# Reading a Designed Interface: Binder Edits Against Omp16

The target is the outer membrane lipoprotein Omp16 from Nonlabens ulvanivorans, and the binder is an 82-residue miniprotein.

Target sequence: MTKKLFILFVLLSGVTFGQKEKVKESNQDYKDLAYIDAQKMYLSIVKNGYENKEVFEKLGDTYYYNNDYTNANIWYAKVFQYDAESIDRNYYFKYIQTLKAIRDYDKADEILDLYADVKGEDQYLDNYLNQPNYLEMIKRQSGRYEIKILR
Starting binder sequence: MNIFKRLFDALKSDEEKEKFREYIEKIQNTDDPMEIVSIIISLIIFLIDAFLFDKDRDGGASGWFIEELYELFQQALKFVEQ

This is the structural model for those sequences.
């Protein structure tokens, strides 16, 4: 199959384009819908056998920012099958938060110890240890921005 | 108007537009079907970040965009299966 056939298909796919006027909704409703849309796309990629750490991270995020910690935990656990030094700091604390939400406190402590071993003692670890609601505060402050920043 | 041009024109910054061009050039310069699918997955991740999660985009999330990305991915799969 040639690149010209691929480009031609993209042109033809424009026929399915629906111009939907945005109904005025709250910022939270908009965020919920955006995460559902992204989730459907990332699930399609995984279902077709294309897996990597970034796709798992993005899938976890679509559940996490939609407050579905049970499913976010599933995808973040797959991120943690990769080398610990390669995993960004934010995913440690997101994973810990999802583990606590499903009451797996022993695993949450294990991941916290792993953070200290791999990333060291930094302000994020100090804030987590000294502020009981720290992770929820970061999540509320960083919604869509945190996803773009973590790249 | 084609989907590539529509998506390109909807990007807000020159940096985003240049990155989009880089993905298109990679696809045009690659004959390996598996590599093309990998590049398209990276492009899809980039577009989702740019269009769905951009805080400055008024009413940014919409079904038209995700449907177009889904079709783009499905055609890449069909290309590999041949």
């Amino acid at each position: 199959m040639t690149k010209k056939l691929f480009i031609l298909f993209v042109l033809l796919s424009g026929v399915t384009f629906g111009q939907k006027e945005k109904v005025k909704e709250s910022n939270q409703d908009y965020k919920d819908l955006a995460y559902i849309d992204a989730q459907k796309m990332y699930l399609s990629i995984v279902k077709n056998g294309y897996e990597n750490k970034e796709v798992f991270e993005k899938l976890g995020d679509t559940y996490y920012y939609n407050n579905d910690y049970t499913n976010a935990n599933i995808w973040y656990a797959k991120v943690f099958q990769y080398d610990a030094e390669s995993i960004d700091r934010n995913y440690y604390f997101k994973y810990i938060q999802t583990l606590k939400a499903i009451r797996d406190y022993d695993k949450a402590d294990e991941i916290l110890d792993l953070y200290a071993d791999v990333k060291g003692e930094d302000q994020y670890l100090d804030n987590y240890l000294n502020q009981p609601n720290y992770l929820e505060m970061i999540k509320r402050q960083s919604g869509r921005y945190e996803i773009k920043i973590l790249r | 108007m084609n989907i590539f041009k529509r998506l390109f024109d909807a990007l807000k910054s020159d940096e985003e537009k240049e990155k989009f061009r880089e993905y298109i050039e990679k696809i045009q310069n690659t004959d390996d079907p598996m590599e093309i699918v990998s590049i398209i997955i990276s492009l899809i991740i980039f577009l989702i970040d740019a269009f769905l999660f951009d805080k400055d985009r008024d009413g940014g999330a919409s079904g038209w965009f995700i449907e177009e990305l889904y079709e783009l991915f499905q055609q890449a799969l069909k290309f590999v299966e041949q």

Nothing here has been tested at the bench: the structures and every effect on binding are a model's predictions.

The target's site is mostly helical. It mixes greasy side chains (Phe6, Leu11, Met41, Ile45), aromatic ones (Tyr35, Tyr42, Tyr50) and lysines (Lys3, Lys4, Lys58). The binder's helix 3 supplies much of the contact. Its Ile41, Ile45, Ile48, Leu52 and Phe53 lie against the target, and its Asp49 forms a salt bridge with the target's Lys58. Helix 4 adds Phe73 and Leu77, near the target's Asn48 and Tyr50.

Each trial edits the working design, meaning the best binder so far.

## Trial 1: Leu69 to Met

Problem: Residue 69 is on the binder's helix 4. Is the Leu69 to Met variant worth synthesizing if the goal is tighter predicted binding?

Solution: Probably not; predicted binding looks about the same, and the working design stays as it is. Leu69 only grazes the target's Met41, and so does Met69. The pose shifts, and the binder's Phe79 gains contact with the target's Phe6. The likely reason for the small effect is that one greasy side chain replaces another of similar size at the margin.

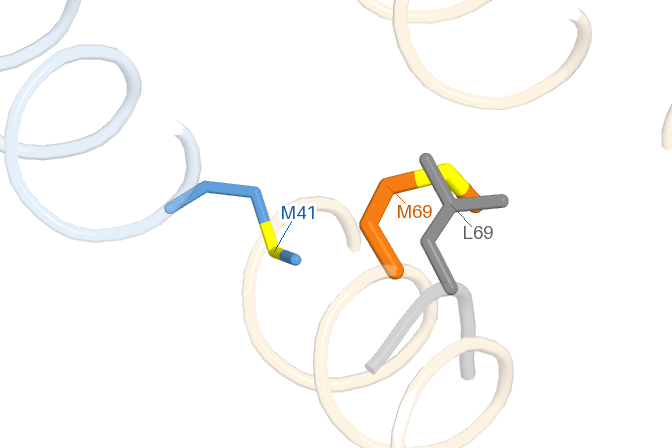
Leu69 (gray) to Met (orange) on the binder, with the target's Met41 in blue. Only one of the repeated predictions is pictured each time, with dashes for its possible hydrogen bonds; the description keeps to bonds found in a majority of the models.

## Trial 2: Ile48 to Leu

Problem: Residue 48 is on helix 3, facing the target. Summarise the binding consequence of the Ile48 to Leu variant.

Solution: Reduced binding is predicted, so the edit is dropped. Both Ile48 and Leu48 pack against the target's Met41 and Tyr42. The pose shifts, though, and the binder's Phe53 loses its contact with the target's Ala34. Leu has the same size as Ile but a different shape, which perhaps fits less well in this spot.

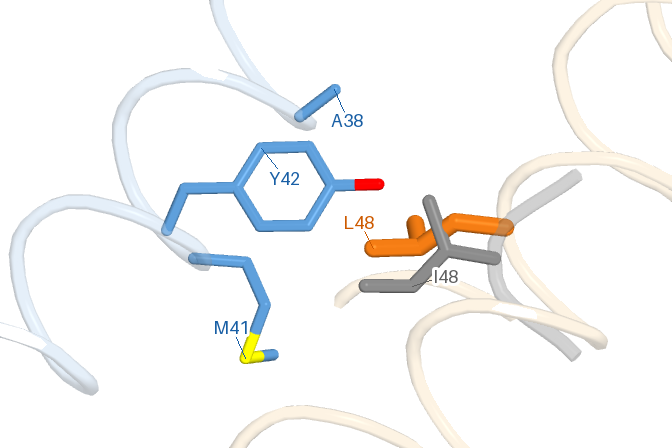
Ile48 to Leu on the binder, beside the target's Ala38, Met41 and Tyr42.

## Trial 3: Lys55 to Pro with Gly59 to Gln

Problem: Both residues are in the loop between helices 3 and 4. Do Lys55 to Pro and Gly59 to Gln together leave the binder's affinity intact?

Solution: No, predicted affinity increases, and both edits are carried forward. Lys55 has no steady contact, while Pro55 brushes the target's Tyr30. Gly59 already touches Tyr30 lightly, and Gln59 also reaches Leu33. Elsewhere, the binder's Met34 loses its contact with Tyr50. These contacts are too slight to explain the gain fully. Proline may stiffen the loop, but the edits are not separated, so neither earns the credit.

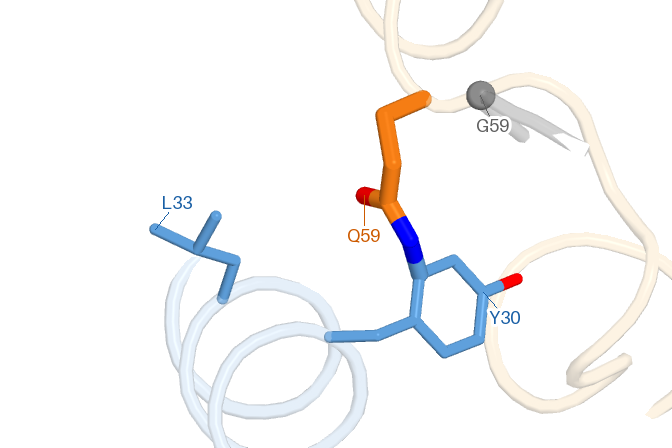
Gly59 to Gln, with the old binder laid onto the new pose, near the target's Tyr30 and Leu33.

## Trial 4: Leu52 to Val with Phe73 to Gly

Problem: Leu52 is on helix 3 and Phe73 on helix 4. Do Leu52 to Val and Phe73 to Gly together confer improved recognition of the target?

Solution: No, recognition is predicted to worsen greatly, and the working design is kept. Leu52 packs on the target's Ala34, while Phe73 covers Met41, Ile45, Asn48 and Tyr50. The model cannot place the variant reliably, so its contacts cannot be compared. Both edits remove greasy bulk, and glycine removes the whole side chain, which probably costs packing. The pair does not show which loss matters more.

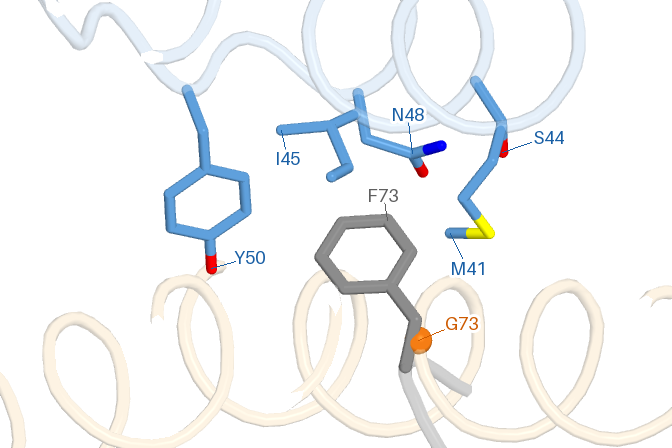
Phe73 to Gly, with the variant laid onto the earlier design's pose, near the target's Met41, Ser44, Ile45, Asn48 and Tyr50.

## Trial 5: Ile41 to Met

Problem: Residue 41 is on helix 3. Following Ile41 to Met, how does the binder compare with the working design?

Solution: It is predicted to bind far worse, and the edit is not kept. Ile41 packs on the target's Ile45 and Tyr50. With Met41 on the binder, the model settles on no dependable pose, so there are no new contacts to read. Met is greasy too, so polarity is unlikely to be the issue; its longer, more flexible chain may suit this spot poorly.

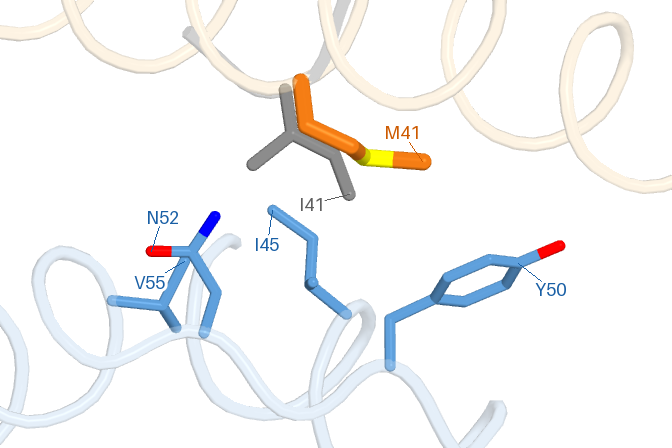
Ile41 to Met on the binder, with the variant laid onto the earlier design's pose, near the target's Ile45, Tyr50, Asn52 and Val55.

## Trial 6: Ile41 to Leu with Phe53 to Tyr

Problem: Both residues are on helix 3. Is the variant with Ile41 to Leu and Phe53 to Tyr worth synthesizing if the goal is tighter predicted binding?

Solution: No, it is predicted to bind less well, and the working design stands. The listed contacts do not say why. Residue 41 still packs on the target's Ile45 and Tyr50, and residue 53 still packs on Ala34, Tyr35 and Ala38. One possibility is that the hydroxyl Tyr adds sits awkwardly in greasy surroundings, but the pair leaves the blame undivided.

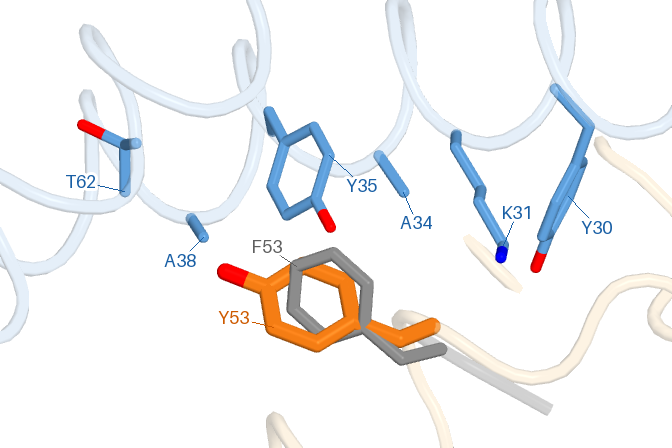
Phe53 to Tyr on the binder, near the target's Tyr30, Lys31, Ala34, Tyr35, Ala38 and Thr62.

## Trial 7: Ile48 to Thr

Problem: Residue 48 returns, this time with a smaller, polar side chain. Summarise the binding consequence of the Ile48 to Thr variant.

Solution: Greatly enhanced binding is predicted, and Thr48 joins the working design. Ile48 packs on the target's Ala38, Met41 and Tyr42; Thr48 instead forms a hydrogen bond with Tyr42. The pose shifts, bringing the binder's Ile44 onto Tyr42 and packing Asp49 against Lys58, while Phe73 gives up Met41 and Asn48. A plausible reason is that Thr offers Tyr42 a polar partner, which neither Ile nor Leu can do.

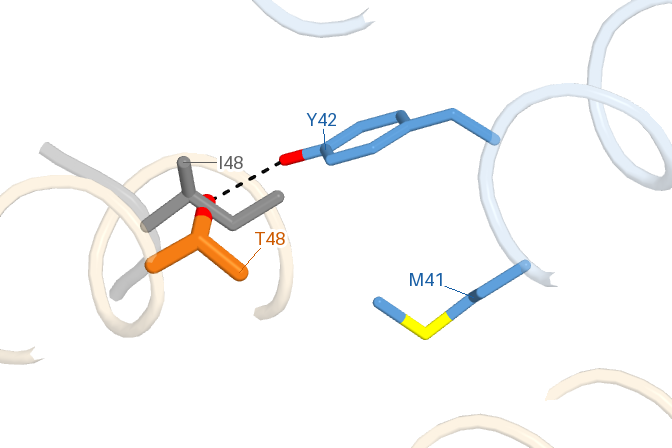
Ile48 to Thr, with the old binder laid onto the new pose, near the target's Met41 and Tyr42.

## Trial 8: Phe65 to Ser

Problem: Residue 65 is on helix 4 and has no steady contact with the target. Does Phe65 to Ser leave the binder's affinity intact?

Solution: No, predicted affinity drops sharply, and Phe65 stays. Ser65 does not touch the target steadily either, so the effect is probably indirect. The pose shifts: the hydrogen bond from Thr48 to the target's Tyr42 disappears, as does the binder's Phe4 contact with Leu11. Some contacts appear elsewhere without making up the loss. Phe65 may help hold the binder itself together, a job a small polar side chain would do poorly.

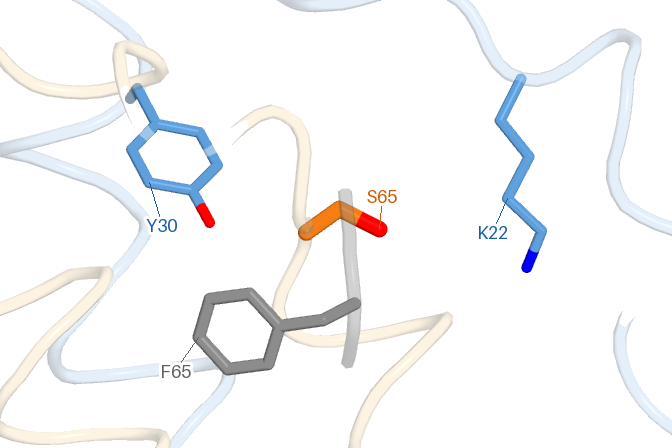
Phe65 to Ser, with the old binder laid onto the new pose, near the target's Lys22 and Tyr30.

## Trial 9: Asp31 to Tyr

Problem: Residue 31 is in the loop between helices 2 and 3. Does Asp31 to Tyr confer improved recognition of the target?

Solution: No; predicted recognition is about the same, and Asp31 is retained. In the working design Asp31 only skims the target's Lys4, and Tyr31 makes no steady contact. Opposite charges can attract, but this contact is probably too weak for its loss to matter much.

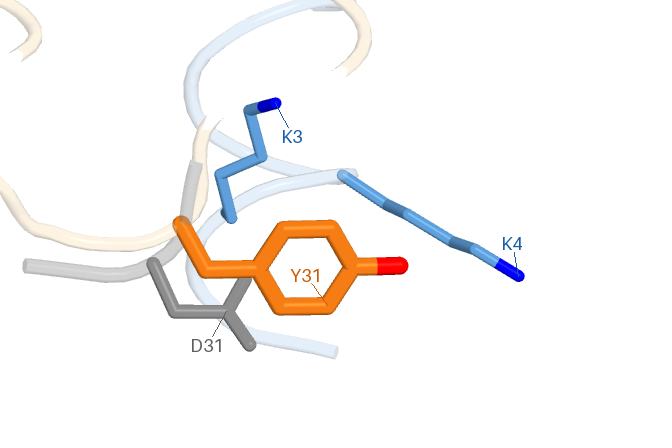
Asp31 to Tyr on the binder, near the target's Lys3 and Lys4.

## Trial 10: Phe53 to Met with Leu77 to Met

Problem: Phe53 is on helix 3 and Leu77 on helix 4. Following both edits, how does the binder compare with the working design?

Solution: It is predicted to bind far worse, so neither edit is adopted. Phe53 packs on the target's Tyr35, Lys58, Asp61, Thr62 and Tyr65. Met53 loses Lys58 and Tyr65 and picks up Ala38 and Tyr42. Residue 77 keeps Asn48 and Tyr50 either way. The hydrogen bond between Thr48 and Tyr42 is also lost. Losing the aromatic ring at 53 may be the larger cost, though this pair cannot prove it.

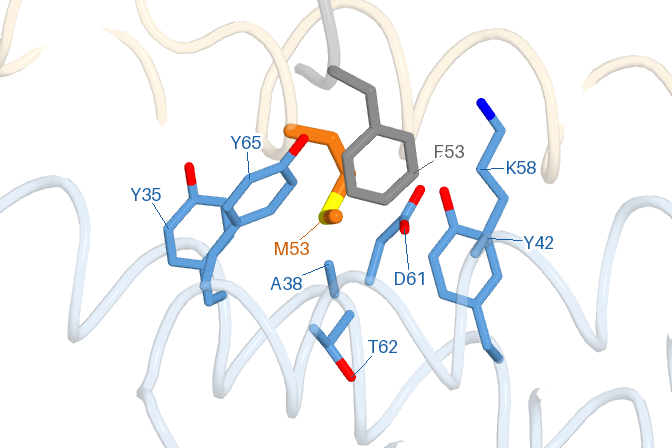
Phe53 to Met on the binder, near the target's Tyr35, Ala38, Tyr42, Lys58, Asp61, Thr62 and Tyr65.

## Trial 11: Glu68 to Asp

Problem: Residue 68 is on helix 4. Is the Glu68 to Asp variant worth synthesizing if the goal is tighter predicted binding?

Solution: Probably not; predicted binding is about the same, and Glu68 remains. Glu68 lightly touches the target's Gly14 and Phe17, and the shorter Asp68 lightly touches Thr16. The charge is unchanged and the contact is faint in both cases, which probably explains the small effect.

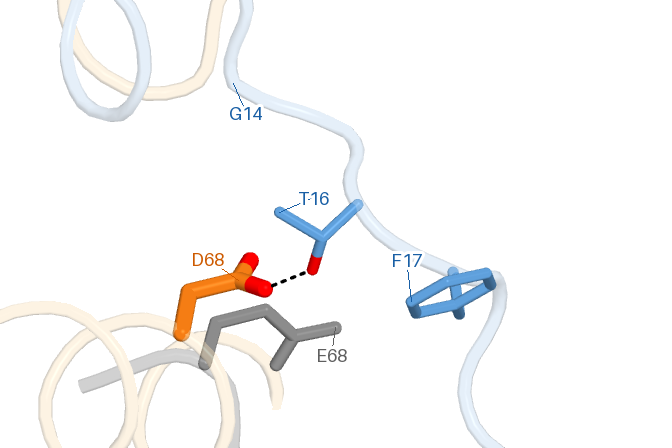
Glu68 to Asp on the binder, near the target's Gly14, Thr16 and Phe17.

## Trial 12: Leu77 to Phe

Problem: Residue 77 is on helix 4. Summarise the binding consequence of the Leu77 to Phe variant.

Solution: Reduced binding is predicted, and Leu77 stays. Leu77 packs on the target's Asn48 and Tyr50, whereas Phe77 keeps only Tyr50. The binder's Phe73 also loses Ser44. New contacts form elsewhere, including one between the binder's Ile36 and the target's Ile7, but they do not offset the change. The larger ring is perhaps too bulky here.

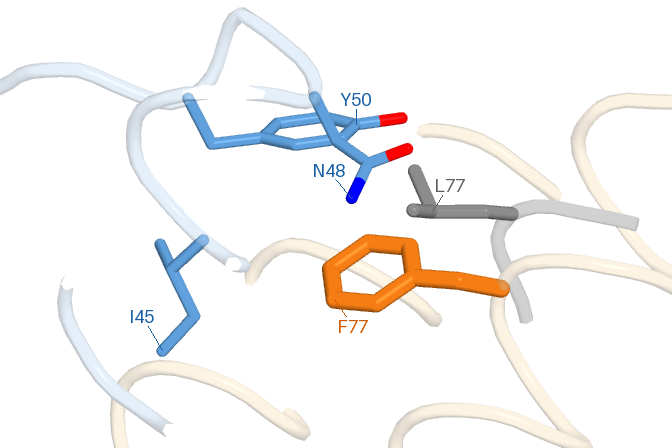
Leu77 to Phe on the binder, near the target's Ile45, Asn48 and Tyr50.

## Trial 13: Arg57 to Tyr with Trp64 to Glu

Problem: Both residues are in the loop between helices 3 and 4. Do Arg57 to Tyr and Trp64 to Glu together leave the binder's affinity intact?

Solution: Yes, predicted affinity is about the same, and the working design is unchanged. Residue 57 barely meets the target's Lys31 before and after, and residue 64 has no steady contact in either form. A few contacts appear on helices 1 and 2, with no clear benefit. Both positions probably touch the target too little for their chemistry to count for much.

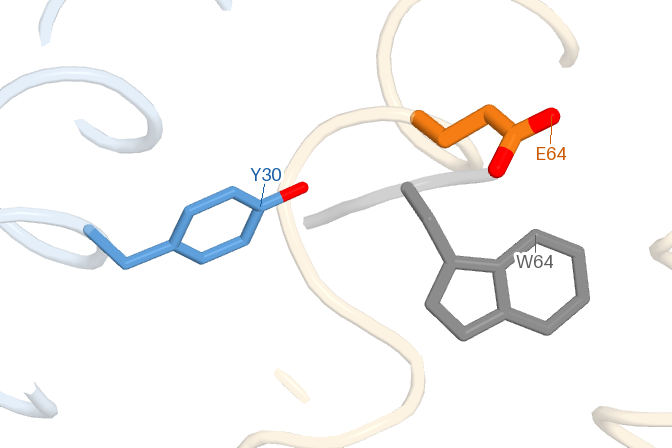
Trp64 to Glu, with the old binder laid onto the new pose, near the target's Tyr30.

## Trial 14: Leu77 to Ala with Phe79 to His

Problem: Both residues are on helix 4. Do Leu77 to Ala and Phe79 to His together confer improved recognition of the target?

Solution: No; predicted recognition is about the same, and neither edit is kept. Leu77 packs on the target's Asn48 and Tyr50, while Ala77 just grazes Asn48. Phe79 packs on Lys3, and His79 moves to Ile7. The binder's Phe73 gains Asn48, which may compensate for some of the lost bulk at 77.

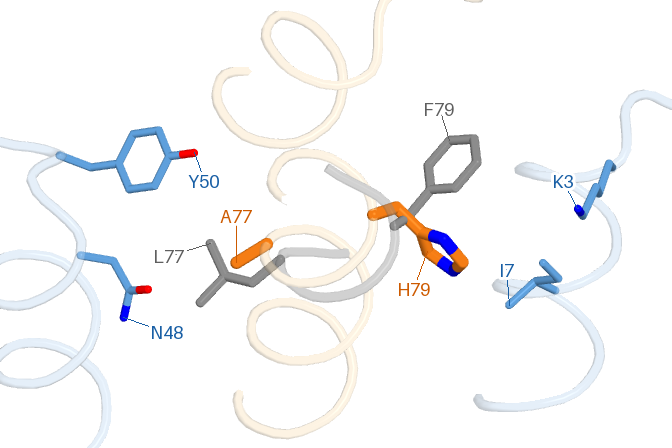
Leu77 to Ala and Phe79 to His on the binder, near the target's Lys3, Ile7, Asn48 and Tyr50.

## Trial 15: Tyr70 to Val with Phe73 to Leu

Problem: Both residues are on helix 4. Following Tyr70 to Val and Phe73 to Leu, how does the binder compare with the working design?

Solution: It is predicted to bind comparably, and the working design stays put. Tyr70 packs on the target's Met41 and Ser44, and Val70 keeps Met41. Phe73 packs on Ser44, Ile45 and Tyr50, and Leu73 keeps Ile45. Greasy contact survives at both positions, which may be enough.

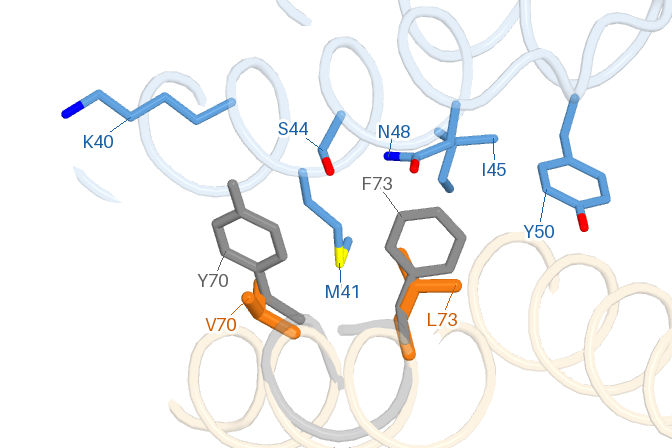
Tyr70 to Val and Phe73 to Leu on the binder, near the target's Lys40, Met41, Ser44, Ile45, Asn48 and Tyr50.

## Trial 16: Leu52 to Lys

Problem: Residue 52 is on helix 3. Is the Leu52 to Lys variant worth synthesizing if the goal is tighter predicted binding?

Solution: No, it is predicted to bind far less well, and Leu52 is kept. Leu52 packs on the target's Ala34 and Tyr35. With Lys52 the model finds no trustworthy pose, so its contacts stay unknown. A positive charge is likely a poor replacement for a greasy side chain in such a contact.

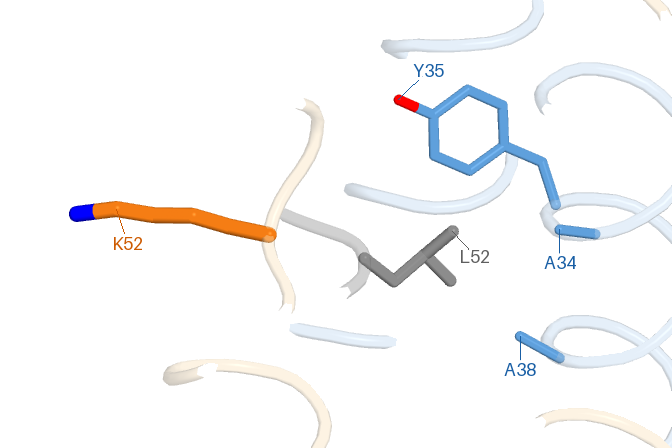
Leu52 to Lys, with the variant laid onto the earlier design's pose, near the target's Ala34, Tyr35 and Ala38.

## Trial 17: Tyr70 to Phe with Phe79 to Tyr

Problem: Both residues are on helix 4. Summarise the binding consequence of the variant with Tyr70 to Phe and Phe79 to Tyr.

Solution: Essentially unaltered binding is predicted, and the edits are left out. Phe70 keeps the target's Met41 and Ser44 and adds Lys40. Tyr79 keeps Lys3 and adds Lys4. Each edit only removes or adds a hydroxyl on an aromatic ring, so a small effect is unsurprising.

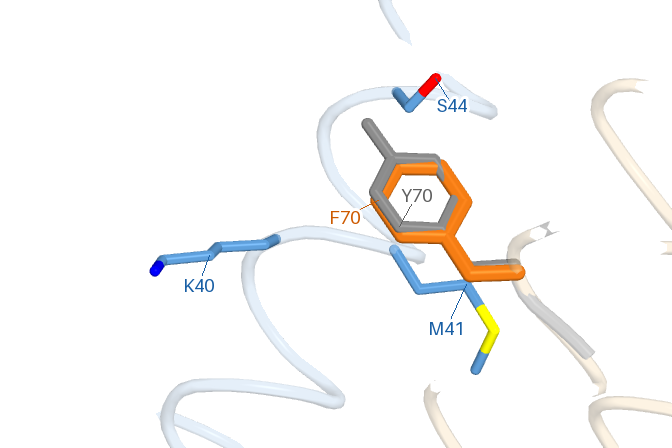
Tyr70 to Phe on the binder, near the target's Lys40, Met41 and Ser44.

## Trial 18: Phe53 to Leu

Problem: Residue 53 is on helix 3. Does Phe53 to Leu, made alone, leave the binder's affinity intact?

Solution: No, predicted affinity drops steeply, and Phe53 stays. Phe53 packs on the target's Tyr35, Lys58, Asp61, Thr62 and Tyr65. The model gives no reliable pose for Leu53, so no contacts can be compared. Leu is greasy but smaller and lacks the ring, which suggests that aromatic bulk matters here.

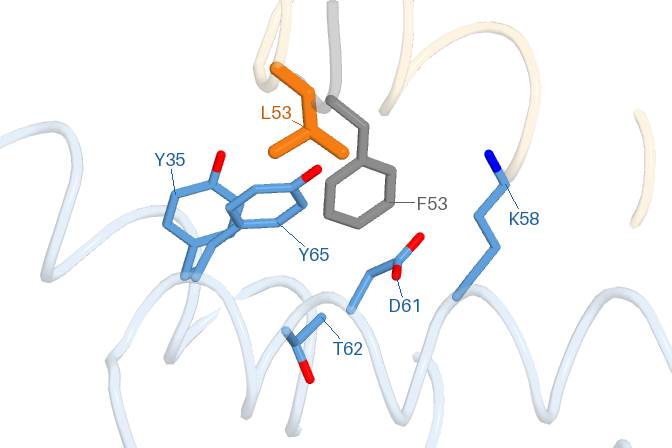
Phe53 to Leu on the binder, near the target's Tyr35, Lys58, Asp61, Thr62 and Tyr65.

## The final design

The best design carries Lys55 to Pro, Gly59 to Gln and Ile48 to Thr. It is predicted to bind far better than the start.

Final binder sequence: MNIFKRLFDALKSDEEKEKFREYIEKIQNTDDPMEIVSIIISLIIFLTDAFLFDPDRDQGASGWFIEELYELFQQALKFVEQ

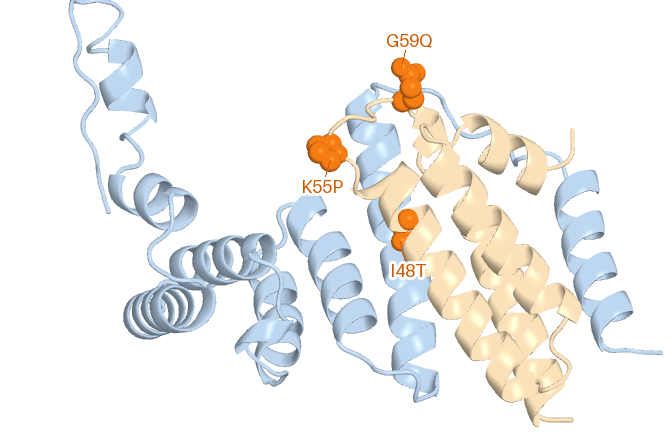
The whole final complex, with the target in pale blue, the binder in pale orange and the side chains that differ from the start as orange spheres.

## What this target wants from a binder

The predictions favor a binder whose helix 3 carries the interface. Position 53 wants Phe, against the target's Tyr35, Lys58, Asp61, Thr62 and Tyr65: Leu alone is predicted to be far worse, and Met and Tyr are also predicted to do poorly, though each came with a second edit. Position 41 wants Ile, against Ile45 and Tyr50; Met is predicted to be far worse, and Leu is predicted to be worse as part of a pair. Position 52 wants a greasy side chain such as Leu beside Ala34 and Tyr35, and a lysine should be avoided. Position 48 favors Thr, small and able to hydrogen-bond with Tyr42, over Ile or Leu. Asp49 pairs with the oppositely charged Lys58 and is worth keeping, though no trial tests it.

Helix 4 seems more forgiving in places. Positions 70 and 73 seem to accept other greasy side chains, but Gly at 73 is risky, having appeared in a pair predicted to fail badly. Position 77 is better without Phe, and Ala seems tolerated alongside a change at 79. Phe65 should stay even though it hardly meets the target. In the loop, Pro55 and Gln59 are favored as a pair, with their separate shares unknown. The edits tried at the faintly touching positions 31, 57, 64, 68 and 69 are predicted to change little.